Engineering a nanobody against thialysine N-epsilon-acetyltransferase

An arginine on one helix of thialysine N-epsilon-acetyltransferase marks the site considered here, which also takes in a second helix and a loop. The binder is a nanobody, numbered sequentially along its chain. Nothing here was made or assayed: structures and binding effects alike are computed.

Target: MASVRIREAKEGDCGDILRLIRELAEFEKLSDQVKISEEALRADGFGDNPFYHCLVAEILPAPGKLLGPCVVGYGIYYFIYSTWKGRTIYLEDIYVMPEYRGQGIGSKIIKKVAEVALDKGCSQFRLAVLDWNQRAMDLYKALGAQDLTEAEGWHFFCFQGEATRKLAGK

Starting binder: EVKLVESGGGLVQPGGSLRLSCAASGSILRYILMGWYRQTPGKQRDLVADIFRNGKTNYGDSVKGRFTISRDNTKNTVYLQMNSLKPEDTAVYYCYGLDGRLEEYWGQGTQVTVSS

Predicted starting complex, target first:
């Protein structure tokens, strides 16, 4: 039985992280939306002022087995601020390769994100779920999450790059 | 001590039916989600079906329409009714429970074999 370790990502993990980002996007039928490069992940996550934080799930082979650690899951989070509630952790992505599901890996990632939130004094832990993913929504509700789209009626808007440039007068 | 005990596995011909039971040693209301996974040799465990405490269910694509998960809170038992069984349903079936602290609980497994 291989053991599982959840750890902070290292700069050397960016290749594996990008691979897993693409796998999640394919599962969500959004593969063409992944525009970032491994170099961007490295620069944005491991410089002086990171834009995101990443956890990786490693499978450590049993003693006497041939392969070293294998990265089979990840979670990406960052901090945001609610003017109503203060510090908030936002979970952007969580993914475990299908071959390694059913072993508690996703649960361990969520628990670690919650621990980070408490360590940083966050009052909230937020995430978004695509509307077709009813199982994930049901799980988060069962864990005590409130669906803010239903409860508060927020719409989520985005100015894409060109629209953003126009707003800035460029 | 928390304990999940499966029963009802066995040998069945293609097209047949089996009903698996998972008895919990305590109240199943402690679990936010209970269900069944299955595993064939050399493969990872696959979700078969699960049921939330509020009764909502979810099924793996290969078993939709053939399997039905249900729960009986007074008997602290979750059931998997397996109809129209196929050889590819042959596996060890594990009962699974997830509590509100994200702790996972697994039964010992019960063998289901679908074969002529």
């Amino acid at each position: 039985m291989a053991s599982v370790r959840i750890r902070e990502a290292k700069e050397g993990d960016c290749g594996d992280i990008l691979r897993l980002i693409r796998e999640l996007a394919e599962f969500e039928k959004l593969s063409d939306q992944v525009k970032i490069s491994e170099e961007a992940l490295r620069a944005d996550g491991f410089g002086d002022n990171p834009f995101y934080h990443c956890l990786v799930a490693e499978i450590l082979p049993a003693p006497g087995k041939l392969l070293g650690p294998c990265v089979v899951g990840y979670g990406i989070y960052y901090f945001i601020y609610s003017t109503w509630k203060g510090r908030t952790i936002y979970l952007e992505d969580i993914y475990v390769m299908p071959e390694y599901r059913g072993q508690g890996i996703g649960s361990k990632i969520i628990k670690k994100v919650a621990e980070v939130a408490l360590d940083k004094g966050c009052s909230q832990f937020r995430l978004a779920v695509l509307d077709w993913n009813q199982r994930a929504m049901d799980l988060y509700k069962a864990l005590g999450a409130q669906d803010l789209t239903e409860a508060e009626g927020w719409h989520f808007f985005c100015f894409q790059g060109e629209a953003t440039r126009k707003l800035a007068g460029k | 001590e928390v304990k999940l005990v499966e029963s009802g596995g066995g040998l069945v011909q293609p097209g047949g039916s089996l009903r698996l039971s998972c008895a919990a040693s305590g109240s199943i209301l402690r679990y936010i989600l209970m269900g069944w996974y299955r595993q064939t040799p050399g493969k990872q465990r696959d979700l078969v079906a699960d049921i939330f405490r509020n009764g909502k269910t979810n099924y793996g694509d290969s078993v939709k329409g053939r399997f039905t998960i249900s729960r009986d809170n007074t008997k602290n038992t979750v059931y998997l009714q397996m109809n129209s069984l196929k050889p590819e349903d042959t596996a060890v079936y594990y009962c699974y429970g997830l509590d509100g602290r994200l702790e996972e609980y697994w039964g010992q497994g019960t063998q289901v074999t679908v074969s002529s």

Each mutant is built on and compared with the reference, the best design so far.

The first mutant is Ile32Leu/Asp50Tyr. The binder's Ile32, in CDR1, rests against target Ala142 and Leu143, while Asp50, in CDR2, forms a salt bridge with target Arg135. With these mutations included, the binder is predicted to fall far short of the reference. No reliable pose emerges. Losing the charge pair is a plausible cause, but the two changes cannot be separated.

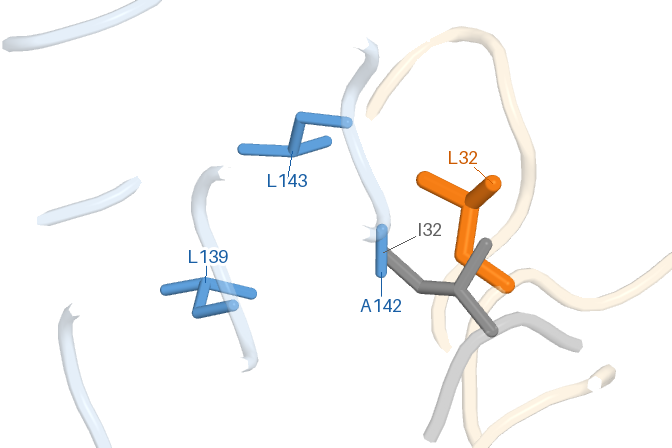
Ile32Leu near target Leu139, Ala142 and Leu143, with the old side chain gray, the new one orange and target residues blue. Throughout, dashed lines are the polar contacts of just the one model drawn; the text goes by what most predictions agree on, which may be fewer bonds.

Ile32Val/Leu98Met/Arg101Ser shortens the same CDR1 residue and alters two in CDR3, where Leu98 grazes target Ser107 and Leu139, and Arg101 grazes target Lys111. The combination is predicted to strengthen the interaction and becomes the reference. Val32 keeps only Ala142, Met98 and Ser101 remain marginal, and binder Glu104 gains a hydrogen bond to target Ser107. Removing a positive charge near Lys111 may help, though no mutation is isolated.

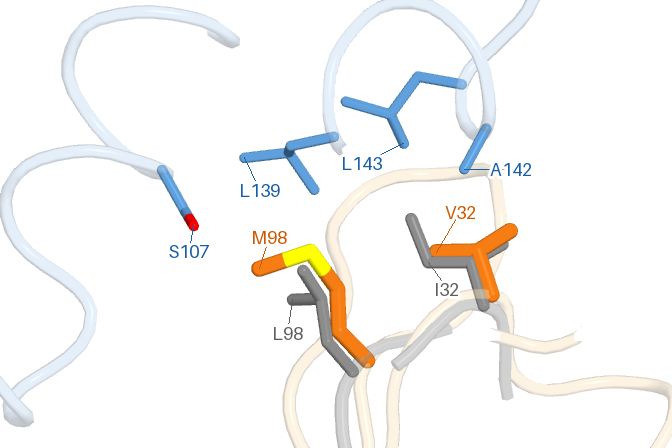
Ile32Val and Leu98Met with target Ser107, Leu139, Ala142 and Leu143.

Gly100Phe/Ser101Val enlarges two CDR3 residues that just reach target Leu143 and Lys111, respectively. The modelled result is impaired binding. Phe100 only brushes Ala142 and Leu143, and Val101 stays peripheral, although binder Val32 picks up Leu143. The loop may need glycine's flexibility, or may gain too little burial for two hydrophobic groups.

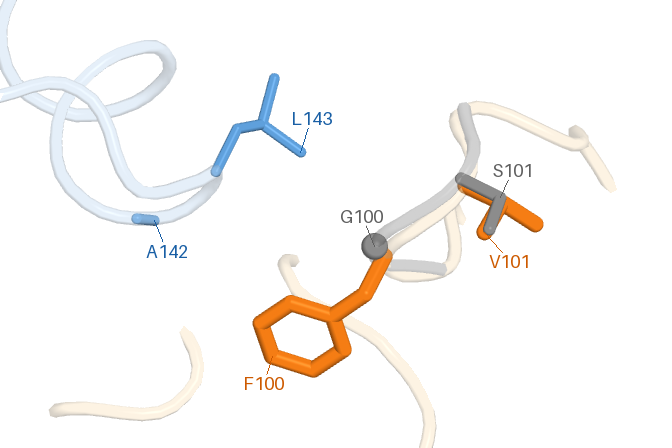
Gly100Phe and Ser101Val beside target Ala142 and Leu143.

Leu33Val trims a CDR1 residue in faint contact with target Arg135 and Leu139. Carrying it, the binder is expected to attach about as firmly as the reference, which is retained. Val33 has no lasting contact, but binder Val32 now meets Leu143 and framework Leu47 meets Arg135, perhaps offsetting a small loss.

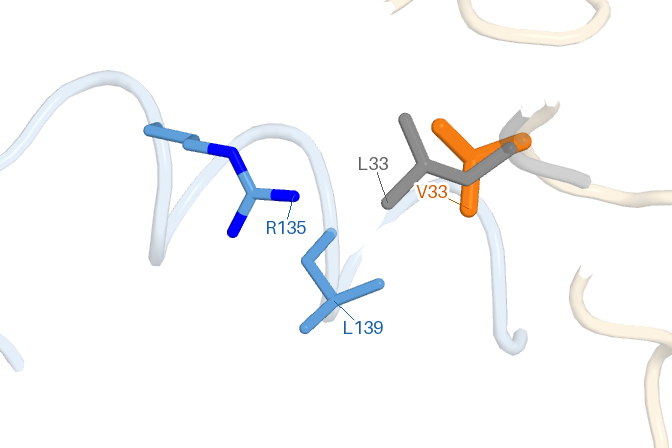
Leu33Val with target Arg135 and Leu139.

In Phe52Leu/Asp99Glu/Ser101Arg, the CDR2 ring being replaced lies across target Asp138, Leu139 and Ala142, while Asp99 and Ser101 skim Leu143 and Lys111. With all three changes, the binder is predicted to underperform the reference badly. It has no dependable pose. Arg101 was compatible with a pose in the starting design, so suspicion falls more on losing the broad aromatic face, though Glu99 could contribute.

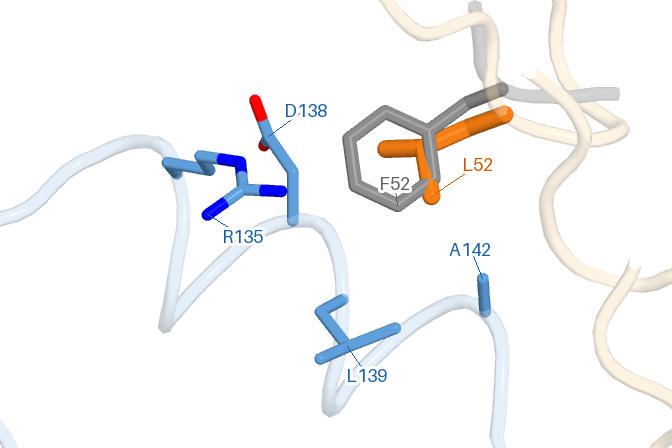
Phe52Leu with target Arg135, Asp138, Leu139 and Ala142.

Lys56Tyr replaces a CDR2 lysine that lies against target Asp138 and forms a salt bridge with it. This mutation is predicted to weaken the interaction. Tyrosine still touches Asp138 but cannot pair with its charge, the likely reason. Elsewhere, binder Gln44 loses its packing against target Glu99, and Glu104 its hydrogen bond to Ser107.

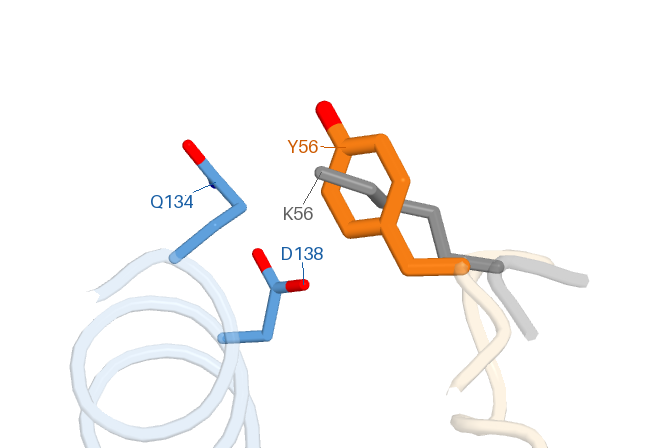
Lys56Tyr near target Gln134 and Asp138.

Leu102Asp changes the CDR3 leucine nestled against target Ile110, Lys111 and Leu143. The computed outcome is severely impaired binding. No convincing pose remains. Despite the nearby lysine, this patch is largely nonpolar, and a carboxylate would probably give up its water there for little return.

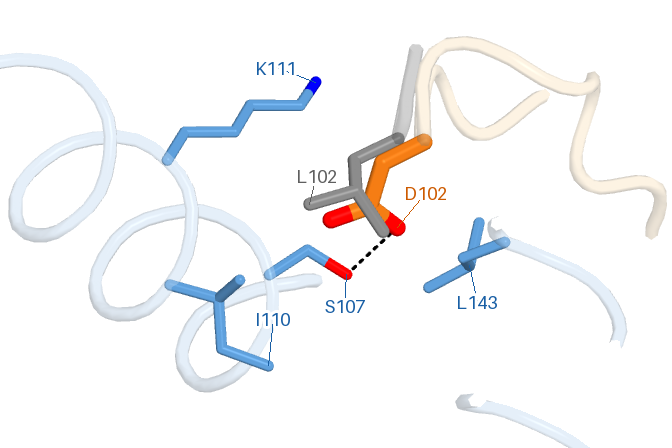
Leu102Asp among target Ser107, Ile110, Lys111 and Leu143.

Val32Ile/Leu102Ile varies the same leucine together with the valine touching target Ala142. This mutant is expected to hold on about as firmly as the reference, which stands. Ile102 contacts Ser107, Ile110 and Lys111 but gives up Leu143, which Ile32 now reaches, and binder Gln44 loses a hydrogen bond to target Gln103. The two aliphatic residues seem able to share coverage of the patch.

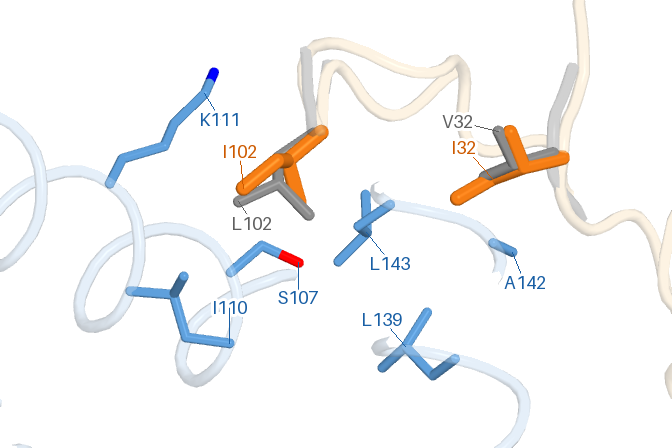
Leu102Ile and Val32Ile with target Ser107, Ile110, Lys111, Leu139, Ala142 and Leu143.

Leu33Trp/Ser101Asp alters two fringe residues, the leucine near target Arg135 and Leu139 and the serine near Lys111. With this pair in place, predicted binding falls far below that of the reference. The complex cannot be placed with confidence. Tryptophan may crowd the target helix, but the aspartate could also be responsible.

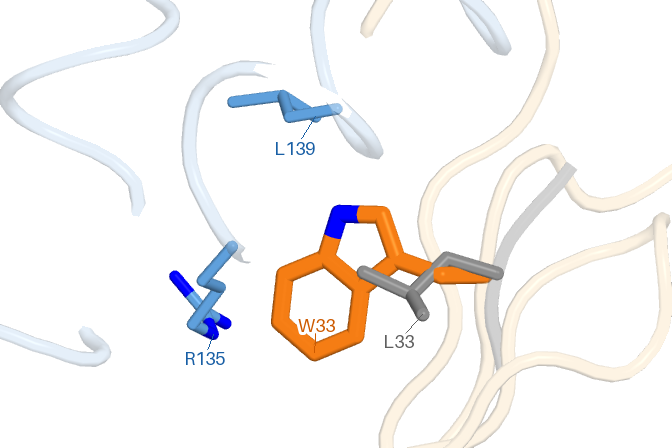
Leu33Trp beside target Arg135 and Leu139.

Asp50Ser/Leu102Phe replaces both the partner of target Arg135 and the leucine on Ile110, Lys111 and Leu143. The pair is predicted to weaken the interaction greatly. Again no trustworthy pose appears. Serine cannot form the salt bridge and phenylalanine may be too bulky, so either could account for the result.

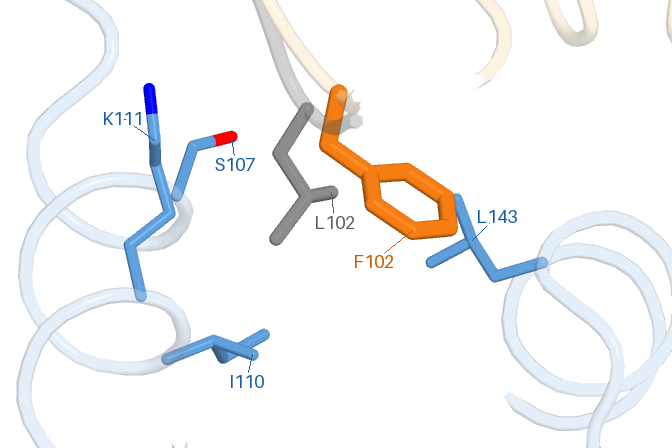
Leu102Phe, laid onto the earlier design's pose, with target Ser107, Ile110, Lys111 and Leu143.

Leu29Asp/Met98Ile changes a CDR1 leucine with no consistent target contact and the methionine grazing target Ser107 and Leu139. The model indicates improved binding, making this the reference. Neither new residue holds a contact. Instead, binder Tyr96 gains a hydrogen bond to Arg135, and Leu102 and Glu104 settle against Ser107, while Gln44 loses its bond to Gln103. The benefit appears indirect, perhaps a repositioning of CDR3, and cannot be assigned to either mutation.

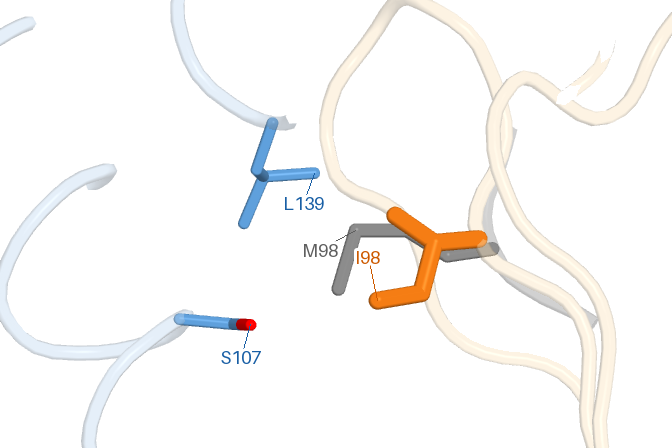
Met98Ile near target Ser107 and Leu139.

Tyr96Arg replaces the CDR3 tyrosine now hydrogen-bonded to target Arg135. Carrying it, the binder is expected to attach much less firmly. Arg96 makes no stable contact, binder Glu104 loses its hold on Ser107, and framework Trp106 leaves target Gly102. Repulsion between the two arginines may unsettle the surrounding interface.

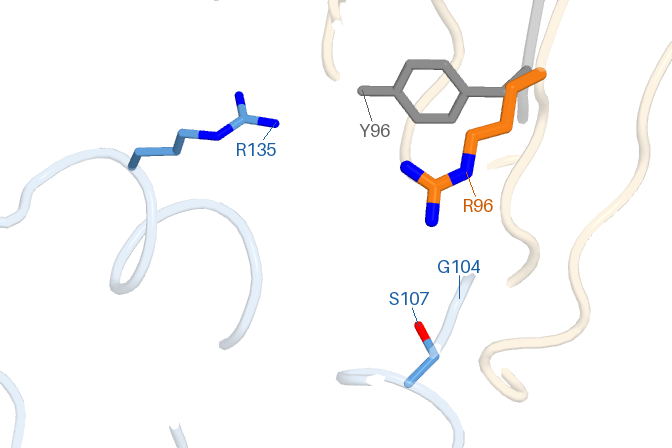
Tyr96Arg with target Gly104, Ser107 and Arg135.

Asn58Tyr enlarges a CDR2 residue that leans on target Arg135 alone. With tyrosine here, the binder is predicted to outbind the reference, and takes its place. Tyr58 lies along Gln134, Arg135 and Asp138, and hydrogen-bonds to both Asp138 and the backbone of Gln134. A broad ring with a polar tip appears to suit this polar stretch of helix, reaching partners that asparagine does not.

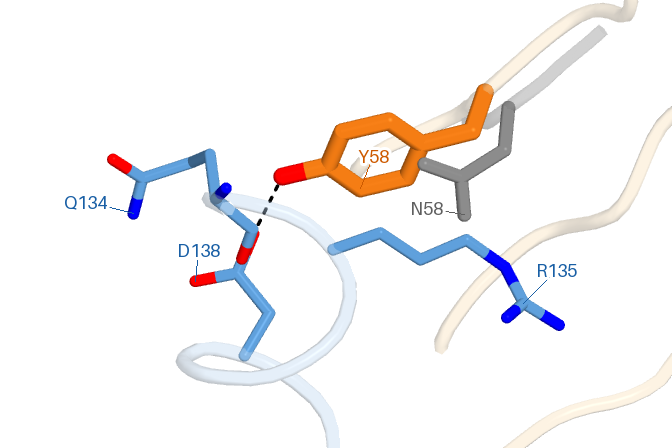
Asn58Tyr with target Gln134, Arg135 and Asp138.

Glu104Tyr exchanges the CDR3 glutamate that touches and hydrogen-bonds to target Ser107. The mutation leaves the predicted interaction essentially unchanged and is not carried forward. Tyr104 rests on Gly104 and Ser107 of the target, so added packing may make up for the lost bond.

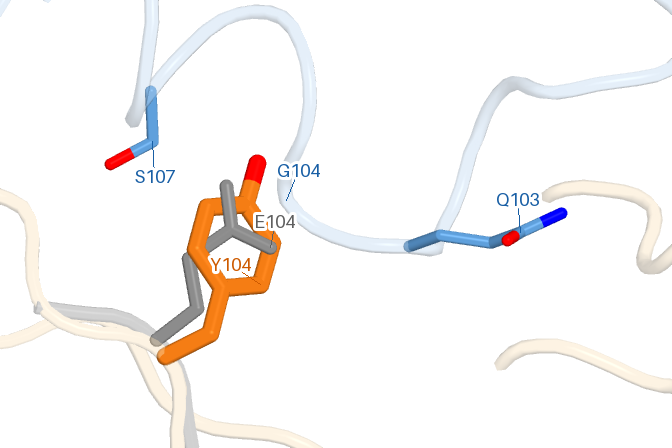
Glu104Tyr near target Gln103, Gly104 and Ser107.

Leu33Ile moves the branch point of the leucine that brushes target Arg135 and Leu139. The computed effect is poorer binding. Ile33 sits more fully against Leu139, but binder Phe52 loses Ala142. Branching alone is an unlikely explanation, since valine was tolerated in an earlier reference; the longer isoleucine may nudge Phe52 aside.

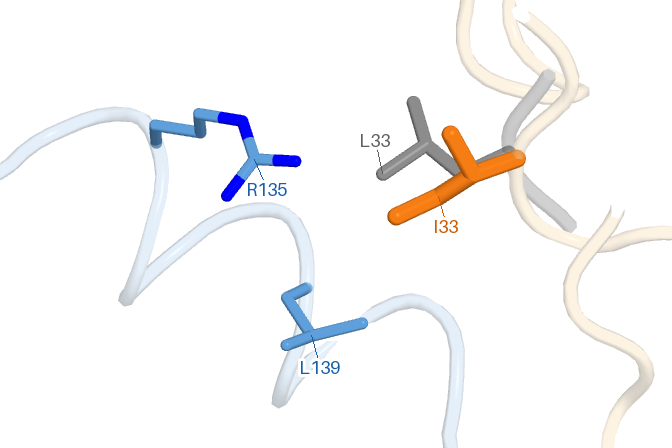
Leu33Ile with target Arg135 and Leu139.

The best design overall is the Asn58Tyr mutant, which also carries Leu29Asp/Ile32Val/Leu98Ile/Arg101Ser relative to the start. It is predicted to bind far better than the starting design, with a confidently modelled interface.

Final binder: EVKLVESGGGLVQPGGSLRLSCAASGSIDRYVLMGWYRQTPGKQRDLVADIFRNGKTYYGDSVKGRFTISRDNTKNTVYLQMNSLKPEDTAVYYCYGIDGSLEEYWGQGTQVTVSS

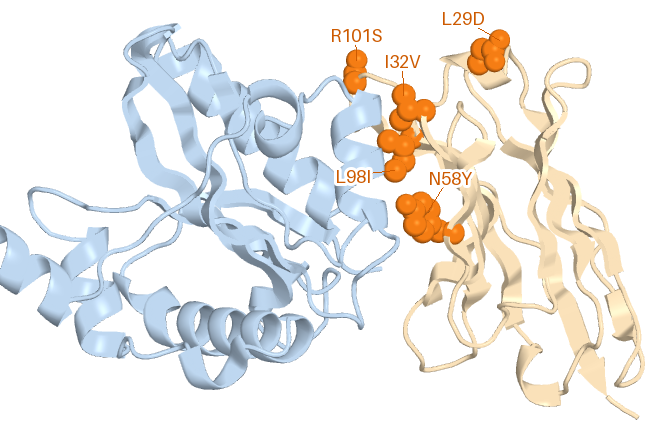
The final complex, with the target pale blue, the binder pale orange and side chains that differ from the start as orange spheres.

The predictions favor a binder that surrounds target Arg135 with an acid at position 50 and tyrosines at 58 and 96, and that meets target Asp138 with Lys56 and the hydroxyl of Tyr58. They also favor nonpolar cover for the two helices: Phe52 over Leu139 and Ala142, valine or isoleucine at 32, and leucine or isoleucine at 102 against Ile110 and Lys111. The evidence for Asp50 and Phe52 comes only from combined mutations. At the edges, binder Glu103 pairs with target Lys111, position 104 accepts glutamate or tyrosine, and framework Tyr37, Gln44, Arg45 and Trp106 hold the target loop from Pro98 to Gly102.

The modelled results argue against an acid at binder position 102, arginine at 96, giving up the positive charge at 56, and isoleucine at 33. Bulky aromatic rings at 33, 100 and 102 also merit caution, although each was tried only alongside another mutation.